# Swaps in a minibinder against a Photobacterium HPt domain-containing protein

Target sequence: MINYTEFSSSMDNDDDMISMIIDLYSEEHGDDIRVIQNKYANQDIEGLFHTIHSLRGVLLTLCEEKATLQLETIENLCKRGEKPDVQLLNEALEEVARVNQQILTLTV

Starting minibinder, 86 residues: SREELIKEIVEEVLRLAQEGRVEEAIELVDRAFSKLNLEEIMFFFVEYVRLSPKYLPANMKNIGGVLGHIVKRVKEAKEEDRRRRQ

Modelled complex:
Amino acid sequence: MINYTEFSSSMDNDDDMISMIIDLYSEEHGDDIRVIQNKYANQDIEGLFHTIHSLRGVLLTLCEEKATLQLETIENLCKRGEKPDVQLLNEALEEVARVNQQILTLTV
Amino acid sequence: SREELIKEIVEEVLRLAQEGRVEEAIELVDRAFSKLNLEEIMFFFVEYVRLSPKYLPANMKNIGGVLGHIVKRVKEAKEEDRRRRQ
């Protein structure tokens, strides 16, 4: 989940900057669960790495606290060319889905 | 295009931050902002965040520190724009 207090503080509590980063996430990463699932099914481990790396980068800017840790583990496996366990991946994607729901509540 | 020029500057700032050259990165931000209007400064801010994952994980503290400087300068630019509208 996003630590909204920490994220807002990092943006000097500026509503315009906050909204722009939330919109950036929705635009660039709003479909990432589907993209990740497709790349995993096709055994595209390099493409999976790049998608997860980009997603984790923006989640870190949003001060997200749980999905970022789970995605880091999966990213490290992909970087070594290893296929992550499907249960490990699905748990991470469930947390990303919770983040996506949180983003909808922050979008007015 | 003007947008492509801004993206190139953003990537150079990110490269400097990734290399640990934080003072040079900050100076480049300040020089760029001296030539940009408020809308372009906001575009720069968003592009910095959009492109920053490409330069992670190396020197994440430095990339975040430069982002903190950008946030401060955006806020100052918004206050200056407000004063000009009085």

Every structure and effect on binding described here is computed from a model of the complex, and none is measured.

## M42K/F45L

Q: In the binder's third helix, M42 rests on target M20, and F45 sits against target M11, M17 and I21. Does M42K/F45L give better predicted affinity than the starting design has?

A: No, predicted affinity is poorer. K42 still reaches M20, but L45 keeps only M17. Leucine probably covers too little of this hydrophobic patch, though the paired swaps share the result.

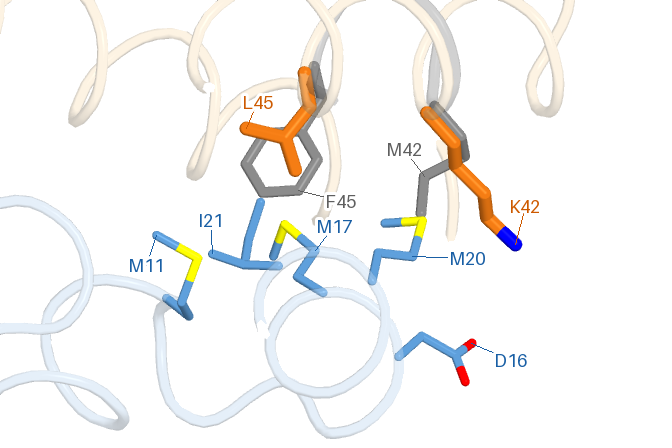
F45L and M42K near target M11, D16, M17, M20 and I21, with old side chains gray, new ones orange and target residues blue. The close-ups each come from a single predicted structure, whose polar contacts are dashed; only those that persist from model to model count as bonds in the text.

## R50I

Q: Binder R50, also in the third helix, lies along target L24 and forms a salt bridge with E28. Does R50I strengthen the binder's modelled hold on the target?

A: No, predicted binding gets much weaker. The binder shifts, I50 meets target H53 and G57 instead, and binder V46, V49 and P53 each lose some packing. Arginine's long stem and charged tip likely fix the binder's position in a way isoleucine cannot.

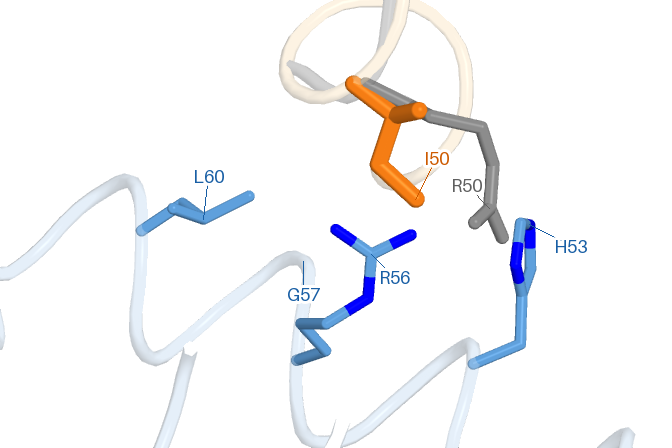
R50I near target H53, R56, G57 and L60, with the old binder laid onto the new pose.

## F45L/L56V

Q: Binder F45 covers target M11, M17 and I21, while L56, in a loop, makes a backbone hydrogen bond to target H53. What does F45L/L56V do to predicted binding?

A: It weakens it. L45 again retains only M17, and V56 has no lasting contact. Valine's branching may disturb the loop's backbone, but either swap could account for the loss.

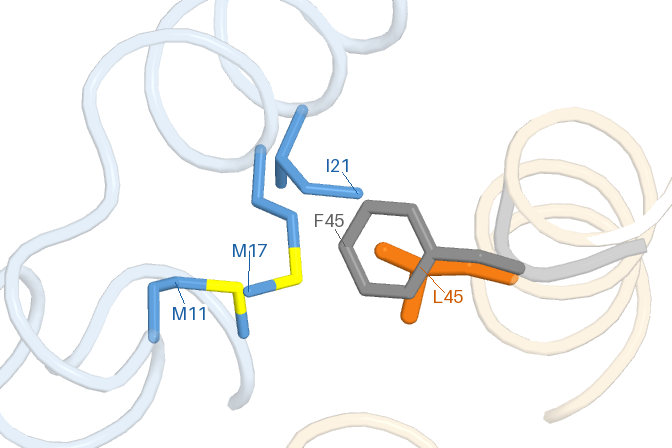
F45L beside target M11, M17 and I21.

## F45V/L67A

Q: Binder L67, in the fourth helix, grazes target M11 and T61, and F45 also touches M11, along with M17 and I21. Does F45V/L67A weaken or strengthen the modelled association?

A: It weakens it greatly. V45 reaches only M17, A67 makes no stable contact, and binder K75 loses its hydrogen bond to the backbone of target D12. Shrinking both side chains probably leaves M11 poorly covered.

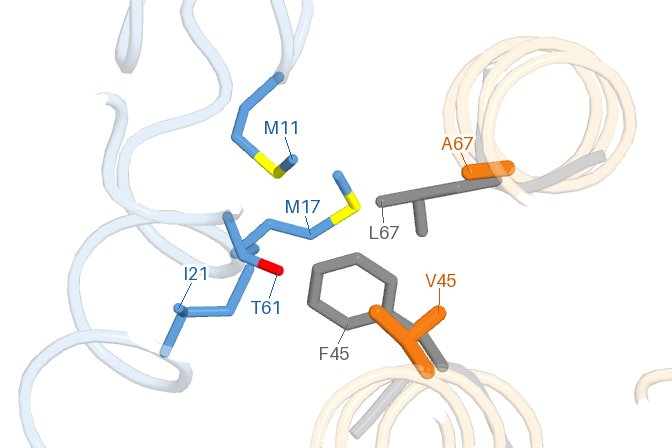
F45V and L67A with target M11, M17, I21 and T61.

## R50I/P57K

Q: Binder R50 engages target L24 and E28, and the loop residue P57 brushes target H53. Would R50I/P57K be expected to outcompete the best design so far?

A: No, plausibly it would lose by a wide margin. The model cannot place this binder reliably. R50I is already very costly alone, and replacing the rigid proline with lysine does not rescue it.

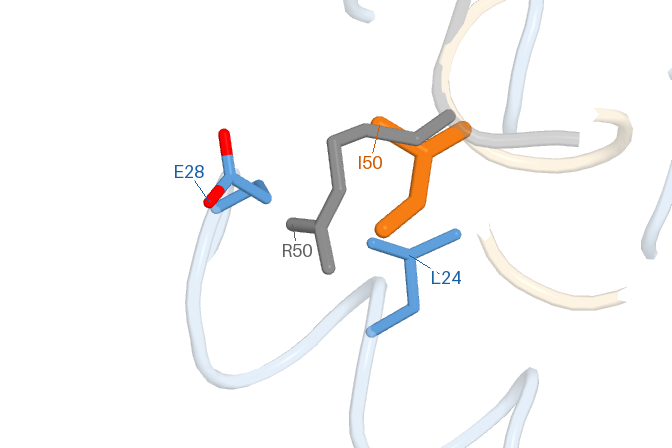
R50I near target L24 and E28, with the variant laid onto the earlier design's pose.

## V71T

Q: Binder V71, in the fourth helix, nestles against target M11 and M17. Does V71T improve modelled complementarity at the interface?

A: No, predicted binding worsens sharply. T71 touches the same methionines, but binder L56 loses its backbone hydrogen bond to target H53. Threonine is close to valine in shape, so the likely cost is a polar hydroxyl in hydrophobic surroundings.

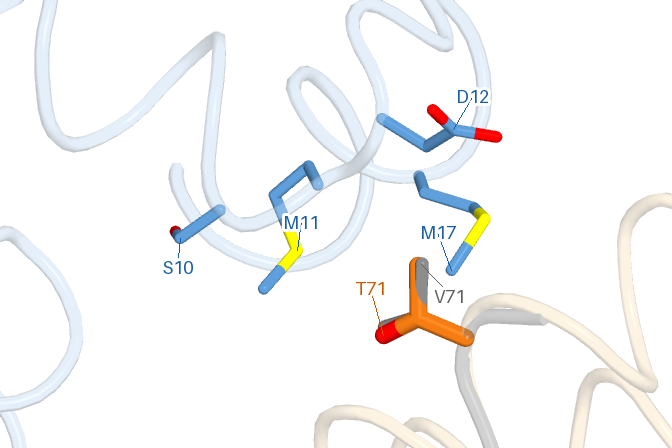
V71T among target S10, M11, D12 and M17.

## V71L/K78N

Q: Binder V71 contacts target M11 and M17, and K78, further along that helix, forms salt bridges with target D14 and D16. Does V71L/K78N give better predicted affinity than the best design so far?

A: No, predicted affinity is far poorer. No dependable binding arrangement emerges. Leucine may be too bulky for valine's space, and the short, neutral asparagine cannot form salt bridges, but these effects cannot be separated.

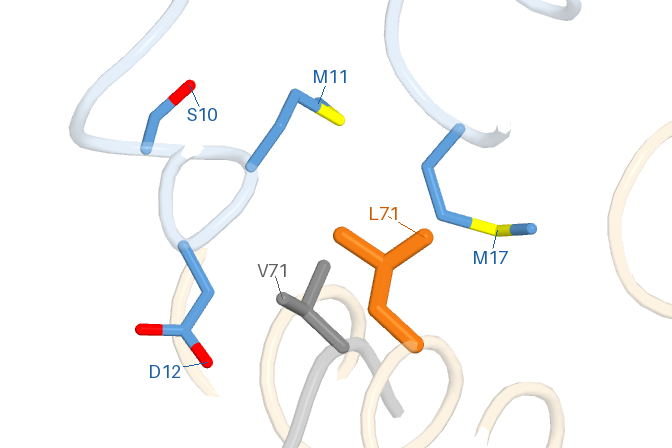
V71L among target S10, M11, D12 and M17.

## F45Q

Q: The ring of binder F45 lies against target M11, M17 and I21. Does F45Q strengthen the modelled hold on the target?

A: No, predicted binding gets much weaker. This swap alone leaves the binder's placement uncertain. A polar amide likely suits the patch poorly, and together with the leucine and valine designs this suggests that the position needs a large hydrophobic group.

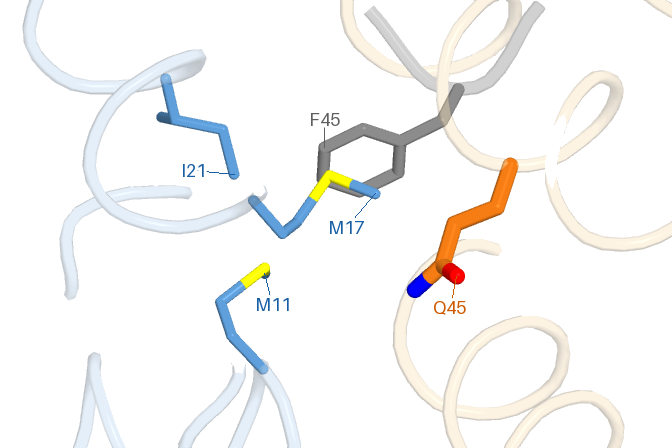
F45Q beside target M11, M17 and I21.

## L67Y

Q: Binder L67 makes only glancing contact with target M11 and T61. What does L67Y do to predicted binding?

A: It weakens it. Y67 presses on M11 and new contacts appear elsewhere, but binder P53 leaves target G57. The larger ring may nudge the binder out of its preferred fit, so added contact need not be a gain.

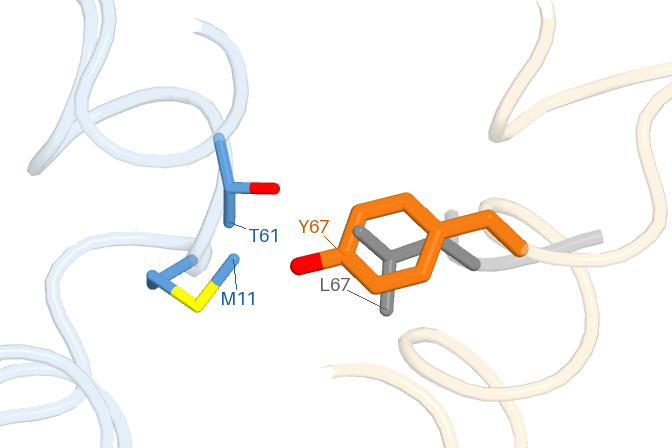
L67Y near target M11 and T61.

## N62D

Q: Binder N62, in the fourth helix, has no persistent contact with the target. Does N62D weaken or strengthen the modelled association?

A: It strengthens it, and N62D is carried forward in the best design so far. D62 makes no persistent contact either, so contacts do not explain the gain. A negative charge near the start of a helix can stabilize it, but that is only a guess here.

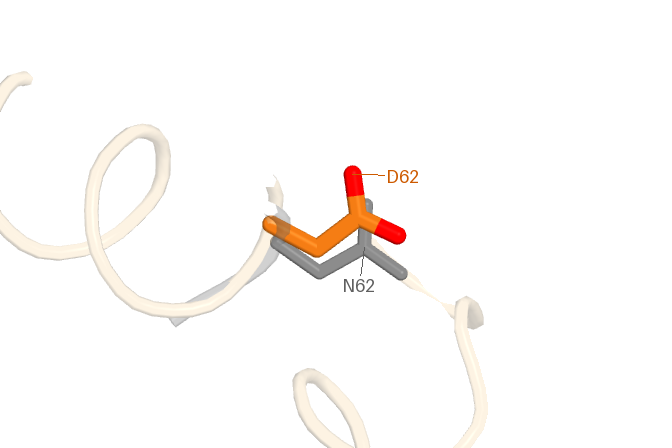
N62D, with no target residue close enough to be drawn.

## K75I

Q: Binder K75, in the fourth helix, forms a salt bridge with target D12, hydrogen-bonds to its backbone and touches D14. Would K75I be expected to outcompete the best design so far?

A: Plausibly not; they look evenly matched, and K75 stays. I75 gives up the polar bonds but lies against target D12, D14 and M17. Nonpolar contact may make up for the lost charge pairing.

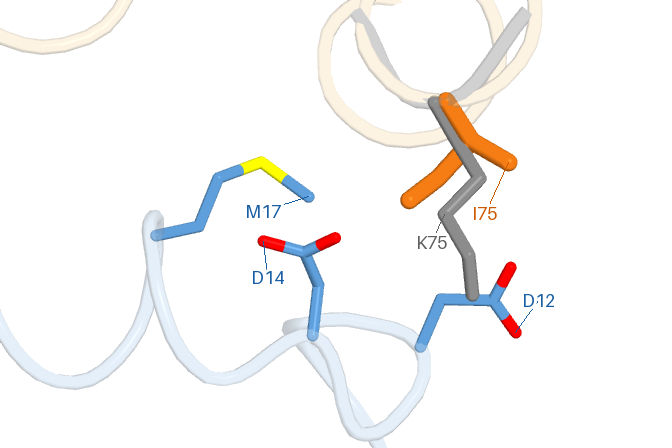
K75I with target D12, D14 and M17.

## L67F/K78I

Q: Binder L67 skims target M11 and T61, while K78 pairs with the negative charges of target D14 and D16. Does L67F/K78I improve modelled complementarity?

A: No, predicted binding worsens. F67 meets M11, and I78 only grazes D14 and M17, although binder R82 picks up a salt bridge with D16. Both the ring, which resembles the earlier tyrosine, and the lost lysine charge may contribute.

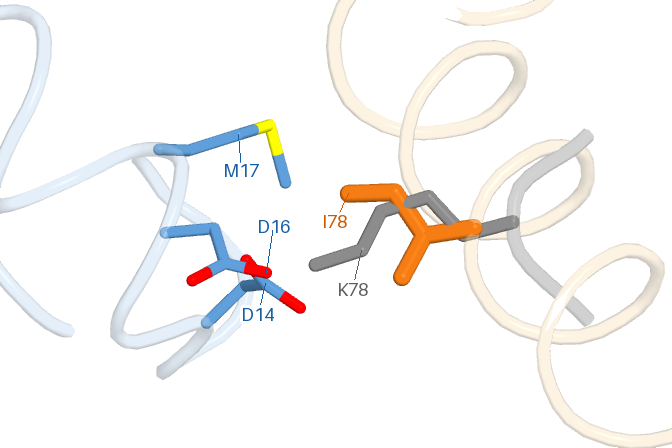
K78I near target D14, D16 and M17.

## V49I/R50Q

Q: In the third helix, binder V49 fits against target I21, L24 and T61, and R50 engages L24 and E28. Does V49I/R50Q give better predicted affinity than the best design so far?

A: No, predicted affinity is far poorer. I49 keeps valine's partners and Q50 still touches L24, but the salt bridge with E28 is gone. That loss is the likelier cause, given R50I, although crowding by I49 cannot be excluded.

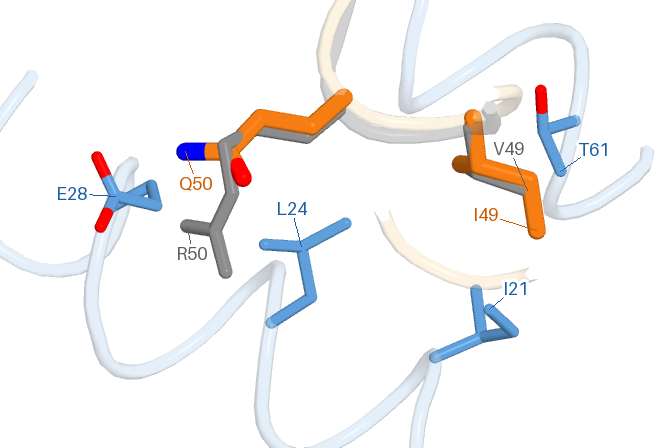
V49I and R50Q with target I21, L24, E28 and T61.

## M60E/G64F

Q: Early in the fourth helix, binder M60 brushes target L60, and binder G64 has no regular contact with the target. Does M60E/G64F strengthen the modelled hold?

A: Yes, it strengthens predicted binding, and both swaps join N62D in the best design so far. E60 still only brushes L60, whereas F64 settles onto target L60 and T61. The ring plausibly covers surface that glycine leaves bare, though neither swap is tested alone.

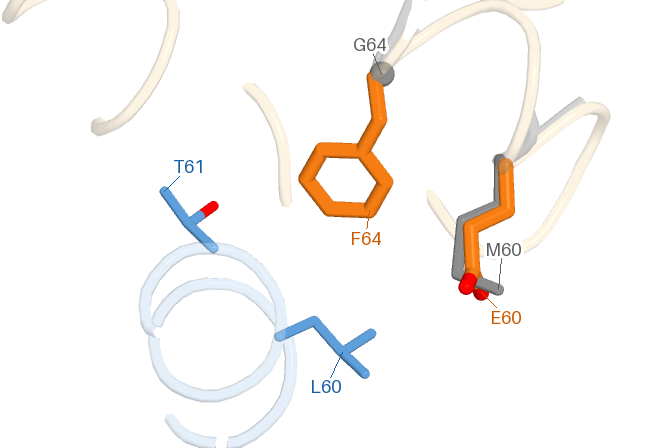
G64F and M60E beside target L60 and T61.

## K7R/M42K

Q: Binder K7, in the first helix, makes no lasting target contact, and M42 rests on target M20. What does K7R/M42K do to predicted binding?

A: Nothing notable; predicted binding holds steady, and neither swap is kept. R7 stays out of contact, while K42 retains M20 and adds a salt bridge with target D16. Lysine seems tolerated here, which points toward F45L as the costly part of M42K/F45L.

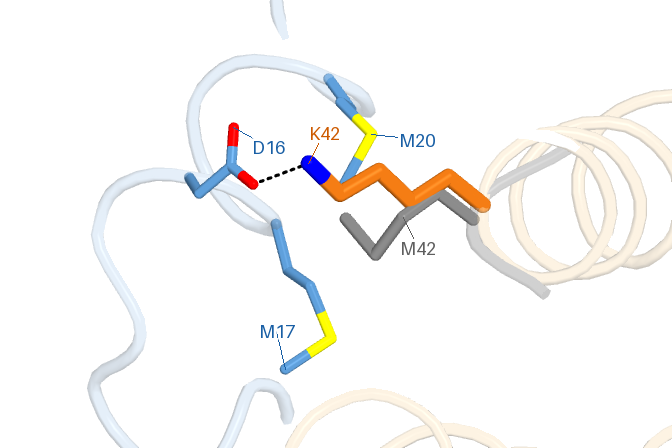
M42K with target D16, M17 and M20.

## R50Y/P53Q

Q: Binder R50 engages target L24 and E28. Binder P53, at the end of the same helix, touches target S54 and G57 and makes a backbone hydrogen bond to target H53. Does R50Y/P53Q weaken or strengthen the modelled association?

A: It weakens it. Y50 lies against L24 and E28 without a salt bridge. Q53 hydrogen-bonds to target H29 and touches S54, G57 and V58, while binder K54 now makes a backbone bond to H53. These additions apparently fail to offset the loss of arginine's charge, proline's rigidity or both.

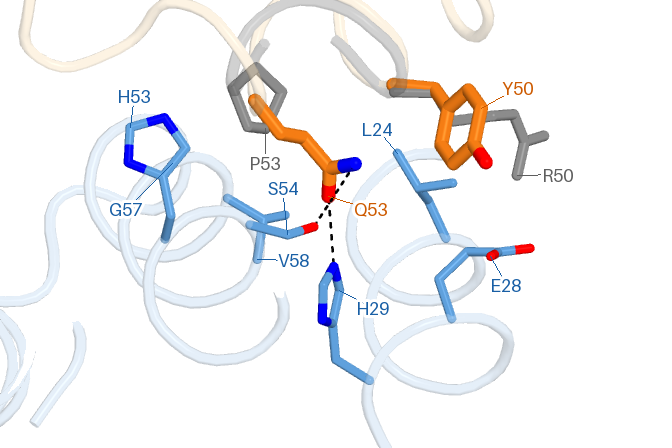
P53Q and R50Y with target L24, E28, H29, H53, S54, G57 and V58.

## What the predictions favor

The best design overall carries M60E/N62D/G64F. It has a confidently modelled interface and is predicted to bind far better than the starting design.

Final sequence: SREELIKEIVEEVLRLAQEGRVEEAIELVDRAFSKLNLEEIMFFFVEYVRLSPKYLPANEKDIFGVLGHIVKRVKEAKEEDRRRRQ

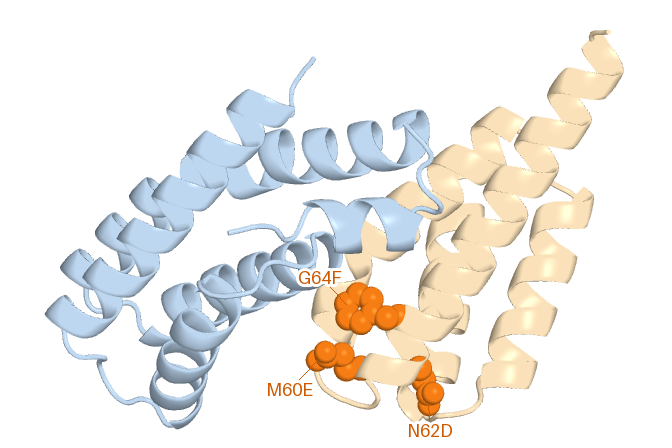
The whole final complex, with the target pale blue, the binder pale orange and side chains that differ from the start as orange spheres.

The predictions favor a hydrophobic center: the large ring of binder F45 over target M11, M17 and I21, and the small, nonpolar V71 against M11 and M17. Binder V46, V49 and V74 add nonpolar support. F64 extends the coverage to target L60 and T61, and its benefit is seen only together with E60. Binder D62 is favored for reasons the contacts leave open.

Around that center, the models prefer positive side chains facing the target's acids, above all binder R50 at E28 and probably K78 at D14 and D16. The backbones of binder P53 and L56 hold target H53. Binder positions 42 and 75 are more forgiving, accepting lysine or a hydrophobic residue (methionine and isoleucine, respectively).

The predictions argue against smaller or polar residues at binder position 45, neutral ones at 50, a hydroxyl or possibly extra bulk at 71, and aromatic rings at 67.